# Designing an antibody Fv against a GIY-YIG nuclease family protein

Target sequence: MSTQVKIGDRTFSCVKLSEANFKDIAAVYVILCVEKGGSWTVLDVGQSGEVGTRINSHDRQSCWESNCTNKNIWVCVYPMPSSQYSKDDRTQFESFLRKKYNPPCGER

Starting Fv, numbered sequentially along each chain: VH: EVQLVESGGGLVQPGGSLRLSCATSGYTYRLNSMHWVRQAPGKGLEWVASINLVYGEINYNQRFKGRFTISLDKSKRTAYLQMNSLRAEDTAVYYCASQAKDGLEYWGQGTLVTVSS VL: DIQMTQSPSSLSASVGDRVTITCRASQSVILFDENLLHWYQQKPGKAPKVLISYASSLQSGVPSRFSGSGSGTDFTLTISSLQPEDFATYYCQHFGISTYTFGQGTKVEIK

Predicted complex (target, then binder):
């Protein structure tokens, strides 16, 4: 089931990692560890022109799981279609979010 | 054990200002948020403001629109509520409360604010 | 913002009675597949205490005669056999991310 979450200054659409089935669209994504009661921490931030494919990558998931002991991991997506945004726009937003939340996973 | 102690309440004239303090003690690194909640005499609980202790996000009950400001001094383990442009209807007991996991689990004793000529 | 409406505003009951209090939210309180709804008990002159979290989870040290049920917008607090120490005011609260609205309260009095 999808939920809307404000992350930074934008509203993201979030689903459980186990239920994620995103189309390959251009987007910024945020990986959350969600505690009971809706408190969350940011595990990872990224961007992709094909977010569905990117989320299914195994090279990141082990870091997410090791940093979220309750295993309640959610994927949040903010679409940034190429008709309106460049890759540079996505990269700038990704960098802003990474600086704001300092996630334990992903590139620095 | 987490303990919360409010101070700074008292009598103030309409239009005046008052700053409430909430000193915390005990093992506070597990707290997720700090809140101010008030209760007018004979009335129910009303949430005033919160601060997220993980990322520092602040939220206000829109009813108090710009008159109240929550802040935190981590070095003193103290949260504050700055109340400006006070009105008679702000007369209440003001509680600080904190969330560890499951709602507002820890509460102070409350401090009375009376706004009267 | 979500409004929380409790019913009834007050009730009178005898020791041993089954007491039911309802709480209705103006929109769903579900976030991340969890009901962000808590129940509090407040006795005169005291700060509130959490009884039930996430609609149905009984807090440690709370007697098993207290139970909570419901999901989405409609929630119920039940006291299966009222005891003298249960005469108090009860509040539901939506414990969201940006707003933390209390219901108006339900006062439970001795008949």
């Amino acid at each position: 089931m999808s939920t809307q979450v404000k992350i930074g200054d934008r509203t993201f659409s979030c689903v459980k990692l186990s239920e994620a089935n995103f189309k390959d669209i251009a987007a910024v994504y945020v990986i959350l560890c969600v505690e009971k009661g809706g408190s969350w921490t940011v595990l990872d931030v990224g961007q992709s022109g094909e977010v569905g494919t990117r989320i299914n990558s195994h090279d990141r998931q082990s870091c997410w799981e090791s940093n979220c002991t309750n295993k309640n991991i959610w994927v949040c997506v903010y679409p940034m279609p190429s008709s309106q945004y460049s890759k540079d726009d996505r990269t700038q937003f990704e960098s802003f979010l990474r600086k704001k939340y300092n996630p334990p996973c992903g590139e620095r | 054990e987490v303990q919360l102690v409010e101070s700074g309440g008292g009598l103030v004239q309409p239009g005046g200002s008052l700053r409430l303090s909430c000193a915390t003690s005990g093992y506070t690194y597990r707290l997720n948020s700090m809140h101010w909640v008030r209760q007018a005499p004979g009335k129910g609980l009303e949430w005033v403001a919160s601060i997220n202790l993980v990322y520092g996000e602040i939220n206000y009950n829109q009813r108090f629109k710009g008159r109240f400001t929550i802040s935190l001094d981590k070095s003193k383990r103290t949260a504050y509520l700055q109340m400006n442009s006070l009105r008679a209807e702000d007369t209440a007991v003001y509680y600080c409360a904190s969330q560890a996991k499951d709602g507002l689990e820890y509460w102070g004793q409350g401090t009375l604010v009376t706004v009267s000529s | 913002d979500i409004q929380m409406t409790q019913s009834p505003s007050s009730l009178s009951a005898s020791v041993g009675d089954r007491v039911t209090i309802t709480c209705r939210a103006s929109q769903s309180v579900i976030l991340f597949d969890e009901n962000l709804l808590h129940w509090y008990q407040q006795k005169p002159g005291k700060a509130p205490k959490v009884l039930i979290s996430y609609a149905s989870s009984l807090q440690s040290g709370v007697p098993s005669r207290f139970s909570g049920s419901g999901s989405g917008t409609d929630f119920t607090l039940t006291i299966s056999s009222l005891q003298p120490e249960d005469f108090a005011t009860y509040y539901c609260q939506h414990f969201g991310i940006s707003t933390y609205t209390f219901g108006q309260g339900t006062k439970v009095e001795i008949k």

All structures and outcomes here are computed predictions, and none has been checked by experiment.

## The target's Tyr101 helix and Gly37 loop

What happens with aspartate in place of VH Glu57, asparagine in place of VL Leu31 and tyrosine in place of VL Leu36? Together they are expected to help greatly. In CDR-H2, the glutamate only grazes target Tyr101, whereas the shorter aspartate hydrogen-bonds to it and forms a salt bridge with target Lys100. In CDR-L1, the asparagine keeps the contact with target Thr3, while the tyrosine reaches beyond target Gly37 to hydrogen-bond with the exposed Gly38 backbone. These polar contacts may share the credit. The mutant becomes the parent, the design on which further changes are made.

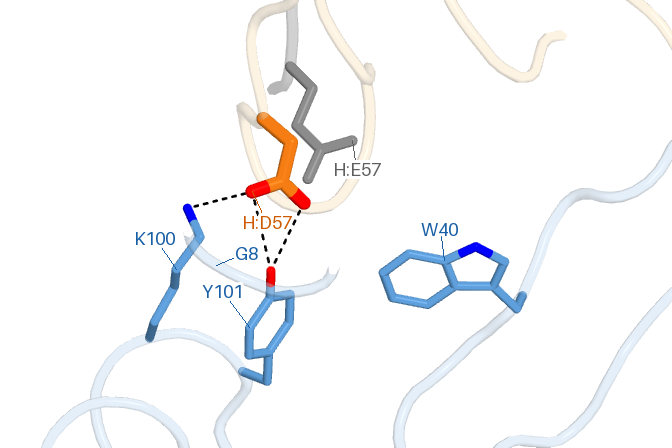
Aspartate (new side chain, orange) in place of VH Glu57 (old, gray), with target Trp40, Lys100 and Tyr101 (blue). The close-ups each come from a single predicted structure, whose polar contacts are dashed; the description keeps to bonds found in a majority of the models.

What about aspartate in place of VH Asn52 and lysine in place of VH Val54, both in CDR-H2? This pair is expected to help, and it carries forward. VH position 52 makes no lasting contact either way, but the long lysine reaches target Thr41, which valine does not. That reach may outweigh a few contacts lost elsewhere.

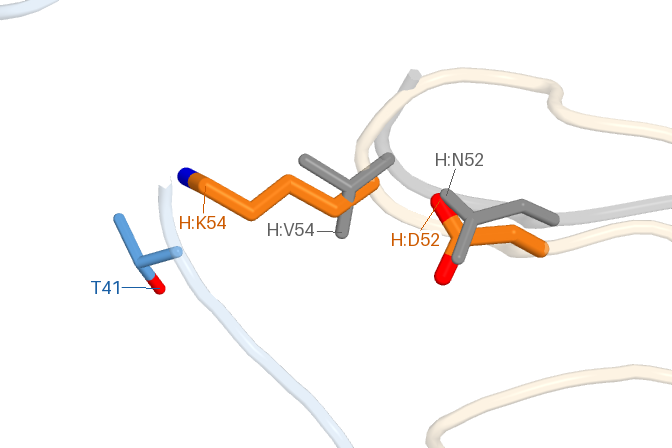
Lysine in place of VH Val54 and aspartate in place of VH Asn52, with target Thr41.

How does the parent respond to aspartate in place of VH Asn32, tyrosine in place of VH Asp57 and serine in place of VL Ile97? The combination is expected to hurt badly and is dropped. The aspartate gains a hydrogen bond to target Ser39, but the tyrosine gives up the salt bridge to target Lys100. In CDR-L3, the small, polar serine loses isoleucine's hydrophobic contact with target Val5.

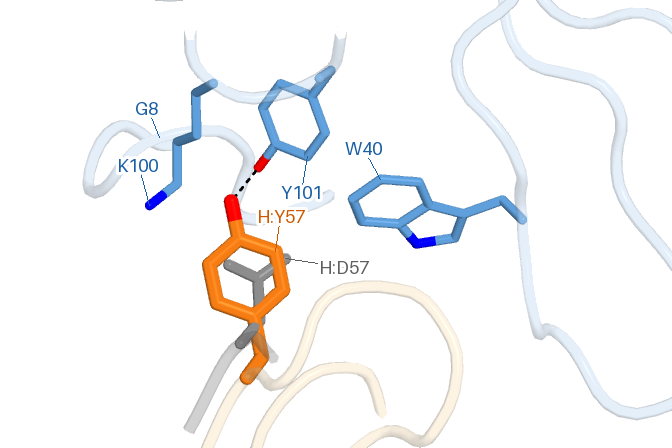
Tyrosine in place of VH Asp57, with target Trp40, Lys100 and Tyr101.

## The strands around target Trp40

What follows from serine in place of VH Lys101 and leucine in place of VL Phe32? They are expected to hurt severely, so the parent stays. The mutant cannot be placed reliably on the target. In the parent, the CDR-H3 lysine touches target Lys36, and the CDR-L1 phenylalanine nestles among target Thr3, Val5, Val34, Trp40 and Trp74. Taking the ring out of this largely hydrophobic patch is a plausible cause.

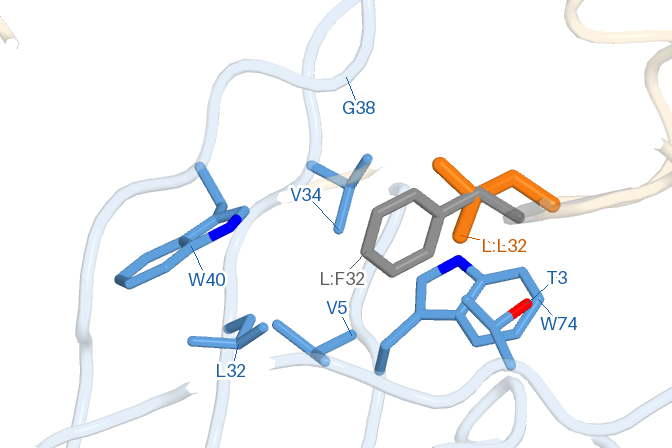
Leucine in place of VL Phe32, overlaid on the parent's pose, with target Val5, Val34, Trp40 and Trp74.

And tryptophan in place of VH Asn59, with methionine in place of VL Phe32? These too are expected to hurt greatly, and neither is kept. Tryptophan rests against target Lys6 without asparagine's hydrogen bond. Methionine retains target Val34 and Trp74 but loses Thr3, Val5 and Trp40, suggesting that a flexible chain covers this patch less well than a flat ring.

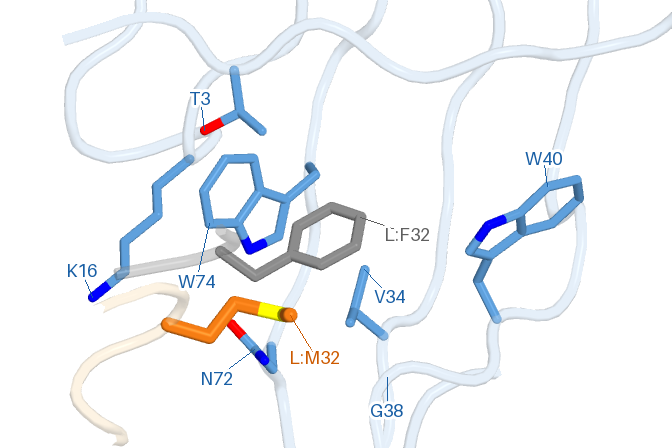
Methionine in place of VL Phe32, with target Thr3, Val34, Trp40 and Trp74.

What comes of lysine in place of VH Asn32, asparagine in place of VH Gln99 and tyrosine in place of VL Phe95? The set is expected to help, making this mutant the parent. The CDR-H1 lysine stays against target Ser39 and adds a salt bridge to target Glu35. The shorter CDR-H3 asparagine loses a hydrogen bond to the target's Gly37 backbone, and either ring at VL position 95 only brushes that glycine. The new charge pair seems the likeliest benefit, though it is not tested alone.

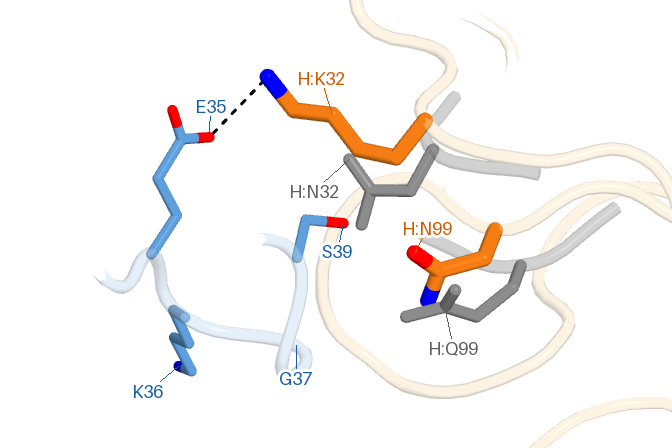
Lysine in place of VH Asn32 and asparagine in place of VH Gln99, with target Glu35, Lys36, Gly37 and Ser39.

How do arginine in place of VH Tyr55, lysine in place of VH Asp57 and glutamate in place of VL Tyr54 fare? They are expected to hurt heavily and are discarded. No dependable model of the complex emerges. In the parent, VH Tyr55 lies against target Trp40, Thr41, Val42 and Tyr101, VH Asp57 pairs with target Lys100, and VL Tyr54 leans on target Lys36. Removing the rings and reversing the aspartate's charge could each contribute.

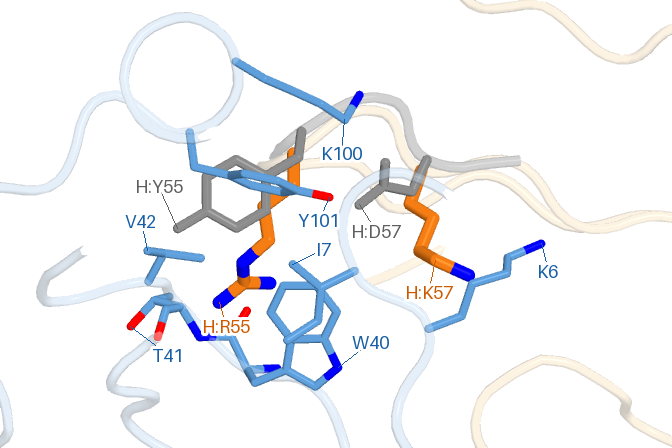
Arginine in place of VH Tyr55 and lysine in place of VH Asp57, overlaid on the parent's pose, with target Trp40, Val42, Lys100 and Tyr101.

## Where CDR-L1 meets the target

What is the effect of phenylalanine in place of VL Asn31 and aspartate in place of VL Ser57? The pair is expected to hurt and is left behind. Phenylalanine touches target Thr3 as asparagine does, and the CDR-L2 aspartate gains a salt bridge to target Lys36 where serine has no stable partner. The contacts do not explain this result.

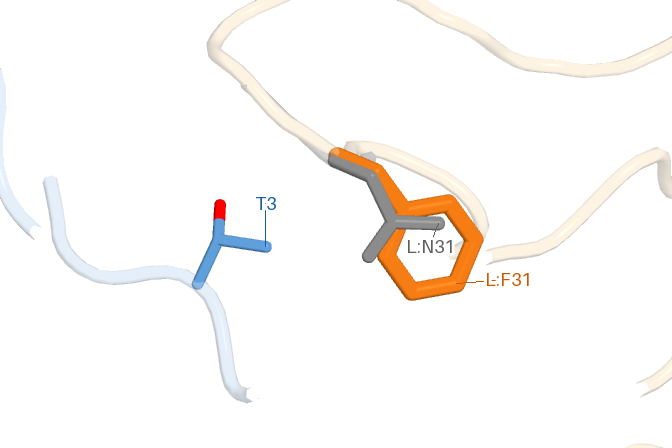
Phenylalanine in place of VL Asn31, with target Thr3.

What if the mutant has leucine in place of VH Lys101, arginine in place of VL Asn31 and proline in place of VL Tyr36? That is expected to hurt, and the parent stands. Leucine makes fuller contact with target Lys36, but arginine only skims target Thr3. Proline loses tyrosine's hold on target Gly37 and Gly38, including the backbone hydrogen bond, which may be the main cost.

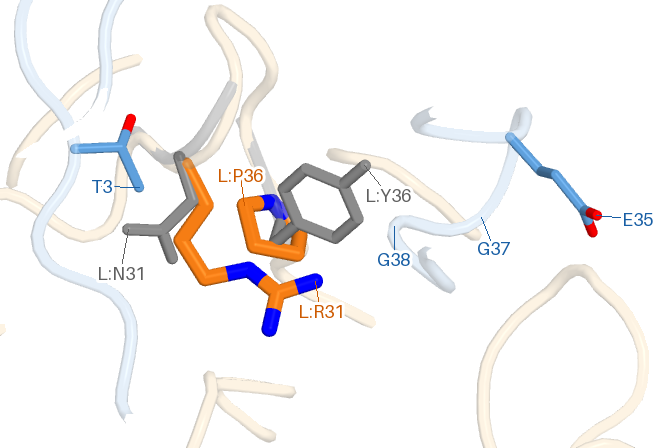
Proline in place of VL Tyr36 and arginine in place of VL Asn31, with target Thr3, Gly37 and Gly38.

Where do methionine in place of VL Phe32 and phenylalanine in place of VL Tyr36 lead? They are expected to hurt a great deal, so neither is retained. Methionine again covers only target Val34 and Trp74. Phenylalanine still lies along target Gly37 and Gly38, but it lacks tyrosine's hydroxyl and the backbone hydrogen bond disappears. A salt bridge gained between VL Asp33 and target Lys16 apparently cannot compensate.

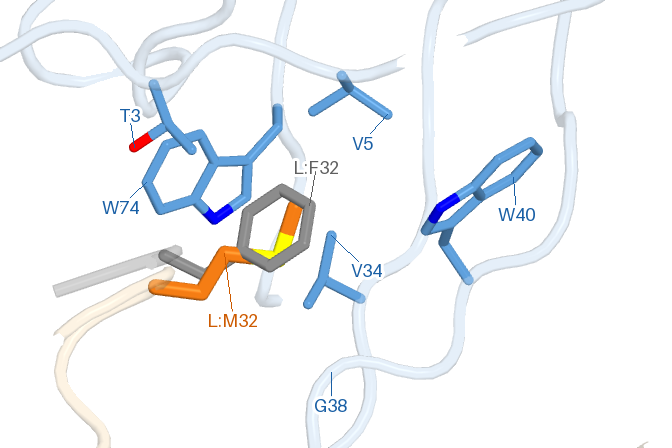
Methionine in place of VL Phe32, with target Val5, Val34, Trp40 and Trp74.

## The target's Val34 to Val42 stretch

What do tyrosine in place of VH Lys54 and leucine in place of VH Tyr55 do? These changes are expected to hurt sharply and are not adopted. The mutant's position on the target is uncertain. In the parent, the lysine touches target Thr41, while VH Tyr55 combines broad packing with a hydrogen bond to the target's Val42 backbone. A tyrosine next door appears to be no substitute.

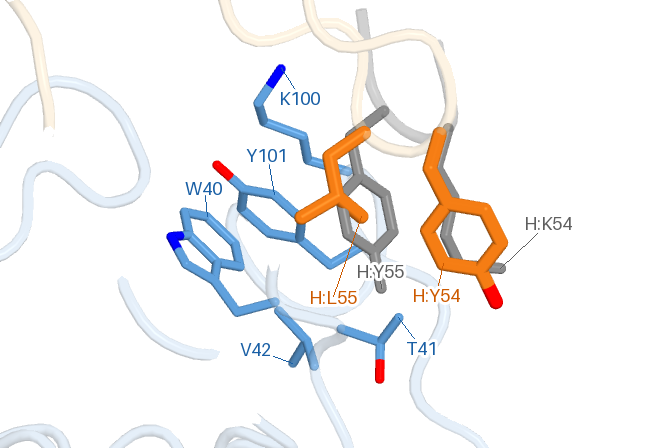
Leucine in place of VH Tyr55 and tyrosine in place of VH Lys54, overlaid on the parent's pose, with target Trp40, Thr41, Val42 and Tyr101.

How about tyrosine in place of VH Lys32, leucine in place of VH Asn59 and histidine in place of VL Tyr54? Little difference is expected, and the parent remains. Tyrosine trades the salt bridge with target Glu35 for packing against it, and leucine loses the hydrogen bond to target Lys6. Histidine stays against target Lys36, bonding to its backbone instead of that of Gly37. The new contacts may roughly offset the losses.

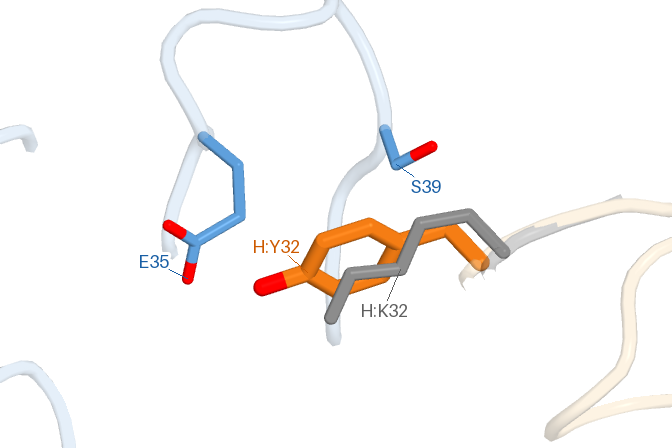
Tyrosine in place of VH Lys32, with target Glu35 and Ser39.

What results from methionine in place of VH Ala100, leucine in place of VL Phe32 and arginine in place of VL Tyr36? The trio is expected to hurt greatly and is set aside. Methionine loses alanine's faint contact with target Lys36. Leucine keeps much of the hydrophobic patch but misses target Trp40, as methionine does at that position. Arginine merely grazes target Gly38, without tyrosine's hydrogen bond. The CDR-L1 losses probably matter most.

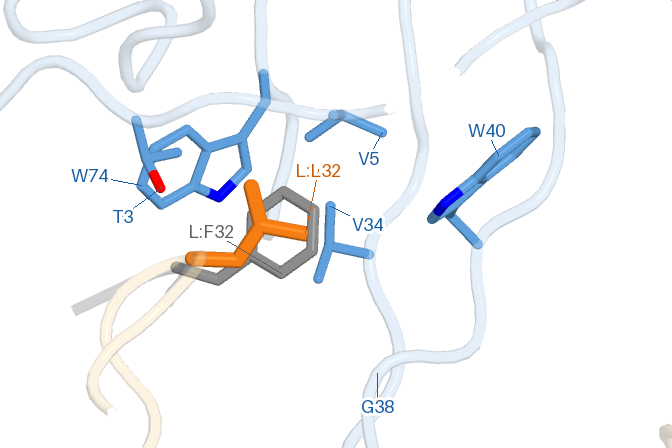
Leucine in place of VL Phe32, with target Thr3, Val5, Val34, Trp40 and Trp74.

How does a mutant with phenylalanine in place of VH Tyr55 and serine in place of VL Asp33 compare? Its changes are expected to hurt badly, leaving the parent as it is. Phenylalanine keeps target Thr41 and Tyr101 but loses Trp40 and Val42, along with the backbone hydrogen bond, so the hydroxyl may anchor the ring. Serine removes a negative charge near target Glu19, yet it also loses most of the contact with target Trp74 and may share the blame.

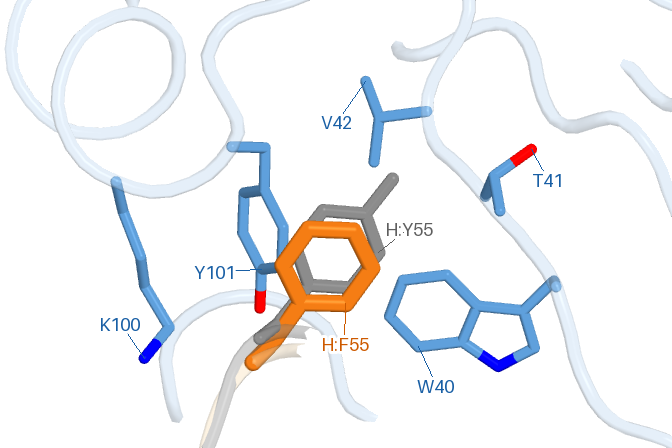
Phenylalanine in place of VH Tyr55, with target Trp40, Thr41, Val42 and Tyr101.

## Around target Lys6, Lys36 and Lys100

What happens with lysine in place of VH Asp57, leucine in place of VH Asn59 and arginine in place of VH Asp102? This set is expected to hurt and is not kept. The salt bridges to target Lys100 and Lys36 disappear, as does asparagine's hydrogen bond to target Lys6, although the new lysine finds that residue's backbone. Turning both acids into bases probably suits this lysine-rich surface poorly.

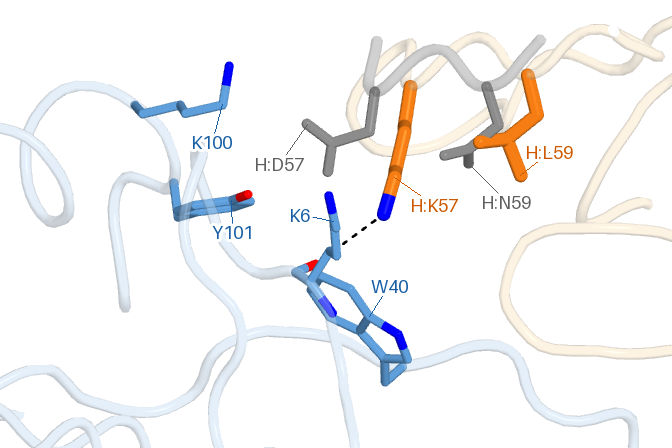
Lysine in place of VH Asp57 and leucine in place of VH Asn59, with target Lys6, Lys100 and Tyr101.

What of proline in place of VH Asp57, phenylalanine in place of VH Ile58 and arginine in place of VL Tyr54? The expected effect is roughly neutral, so the parent stays. Proline gives up target Lys100 and Tyr101, and phenylalanine loses a light touch on target Lys6. Arginine lies against target Lys36 and bonds to its backbone despite their like charges. Extra packing by VL Phe32 and VL Tyr36 may compensate, and the salt bridge to target Lys100 seems dispensable here.

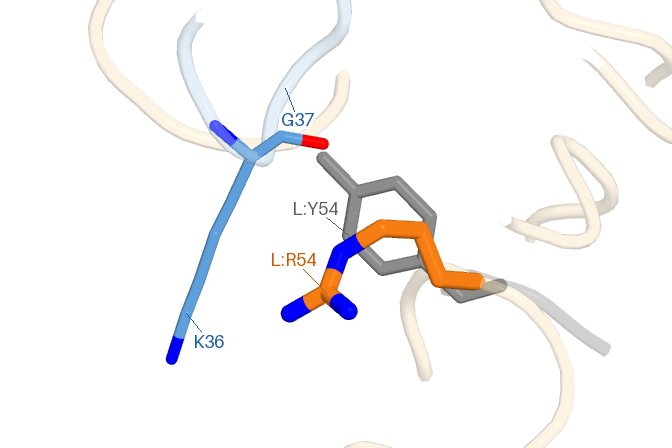
Arginine in place of VL Tyr54, with target Lys36 and Gly37.

What do glutamate in place of VH Lys101 and serine in place of VL Asn31 bring? They are expected to make little difference and are not carried forward. Glutamate contacts target Lys36 more fully than lysine does, but forms no salt bridge. The smaller serine keeps only slight contact with target Thr3.

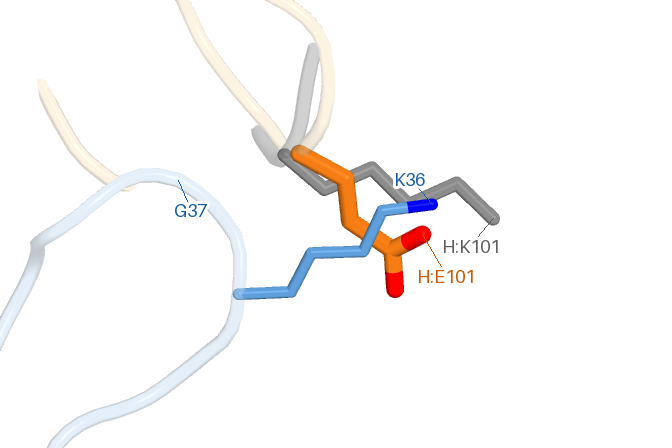
Glutamate in place of VH Lys101, with target Lys36 and Gly37.

How do tryptophan in place of VH Asp57, phenylalanine in place of VH Asn99 and tryptophan in place of VL Tyr36 fare? They are expected to hurt severely and are dropped. The VH tryptophan exchanges aspartate's polar bonds for packing against target Trp40 and Tyr101, and phenylalanine scarcely reaches target Gly37. The VL tryptophan covers target Gly37 and Gly38 without the backbone hydrogen bond. Added bulk seems a poor exchange for these polar contacts.

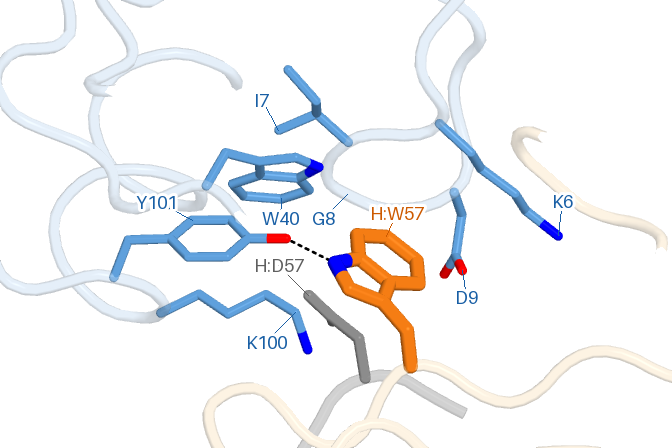
Tryptophan in place of VH Asp57, with target Lys6, Trp40, Lys100 and Tyr101.

## The whole interface

The best design is the parent that acquires VH Lys32, VH Asn99 and VL Tyr95 on top of VH Asp52, Lys54 and Asp57 and VL Asn31 and Tyr36. It is predicted to be far better than the start, with a confidently modelled interface.

Its sequence: VH: EVQLVESGGGLVQPGGSLRLSCATSGYTYRLKSMHWVRQAPGKGLEWVASIDLKYGDINYNQRFKGRFTISLDKSKRTAYLQMNSLRAEDTAVYYCASNAKDGLEYWGQGTLVTVSS VL: DIQMTQSPSSLSASVGDRVTITCRASQSVINFDENYLHWYQQKPGKAPKVLISYASSLQSGVPSRFSGSGSGTDFTLTISSLQPEDFATYYCQHYGISTYTFGQGTKVEIK

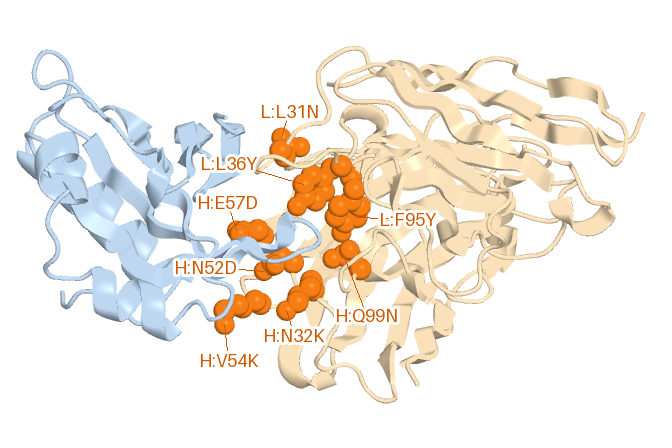
The final complex, with the target pale blue, the binder pale orange and side chains that differ from the start as orange spheres.

Because every mutant combines changes, the preferences of single positions are inferred. The predictions favor three aromatic anchors: phenylalanine at VL 32 in the patch around target Trp40 and Trp74, tyrosine at VL 36 bonding to the target's Gly38 backbone, and tyrosine at VH 55 bonding to its Val42 backbone.

Around these, they favor complementary charges, with VH Lys32 facing target Glu35, VH Asp57 facing target Lys100 and VH Asp102 facing target Lys36, plus hydrophobic VL Ile97 against target Val5. This rim is more forgiving, since some replacements at VH 32, 57, 59 and 101 and VL 31 and 54 leave the prediction about level. The predictions argue against turning both of those VH aspartates into bases and, above all, against replacing an anchor's ring with an open chain or taking the hydroxyl from either anchoring tyrosine.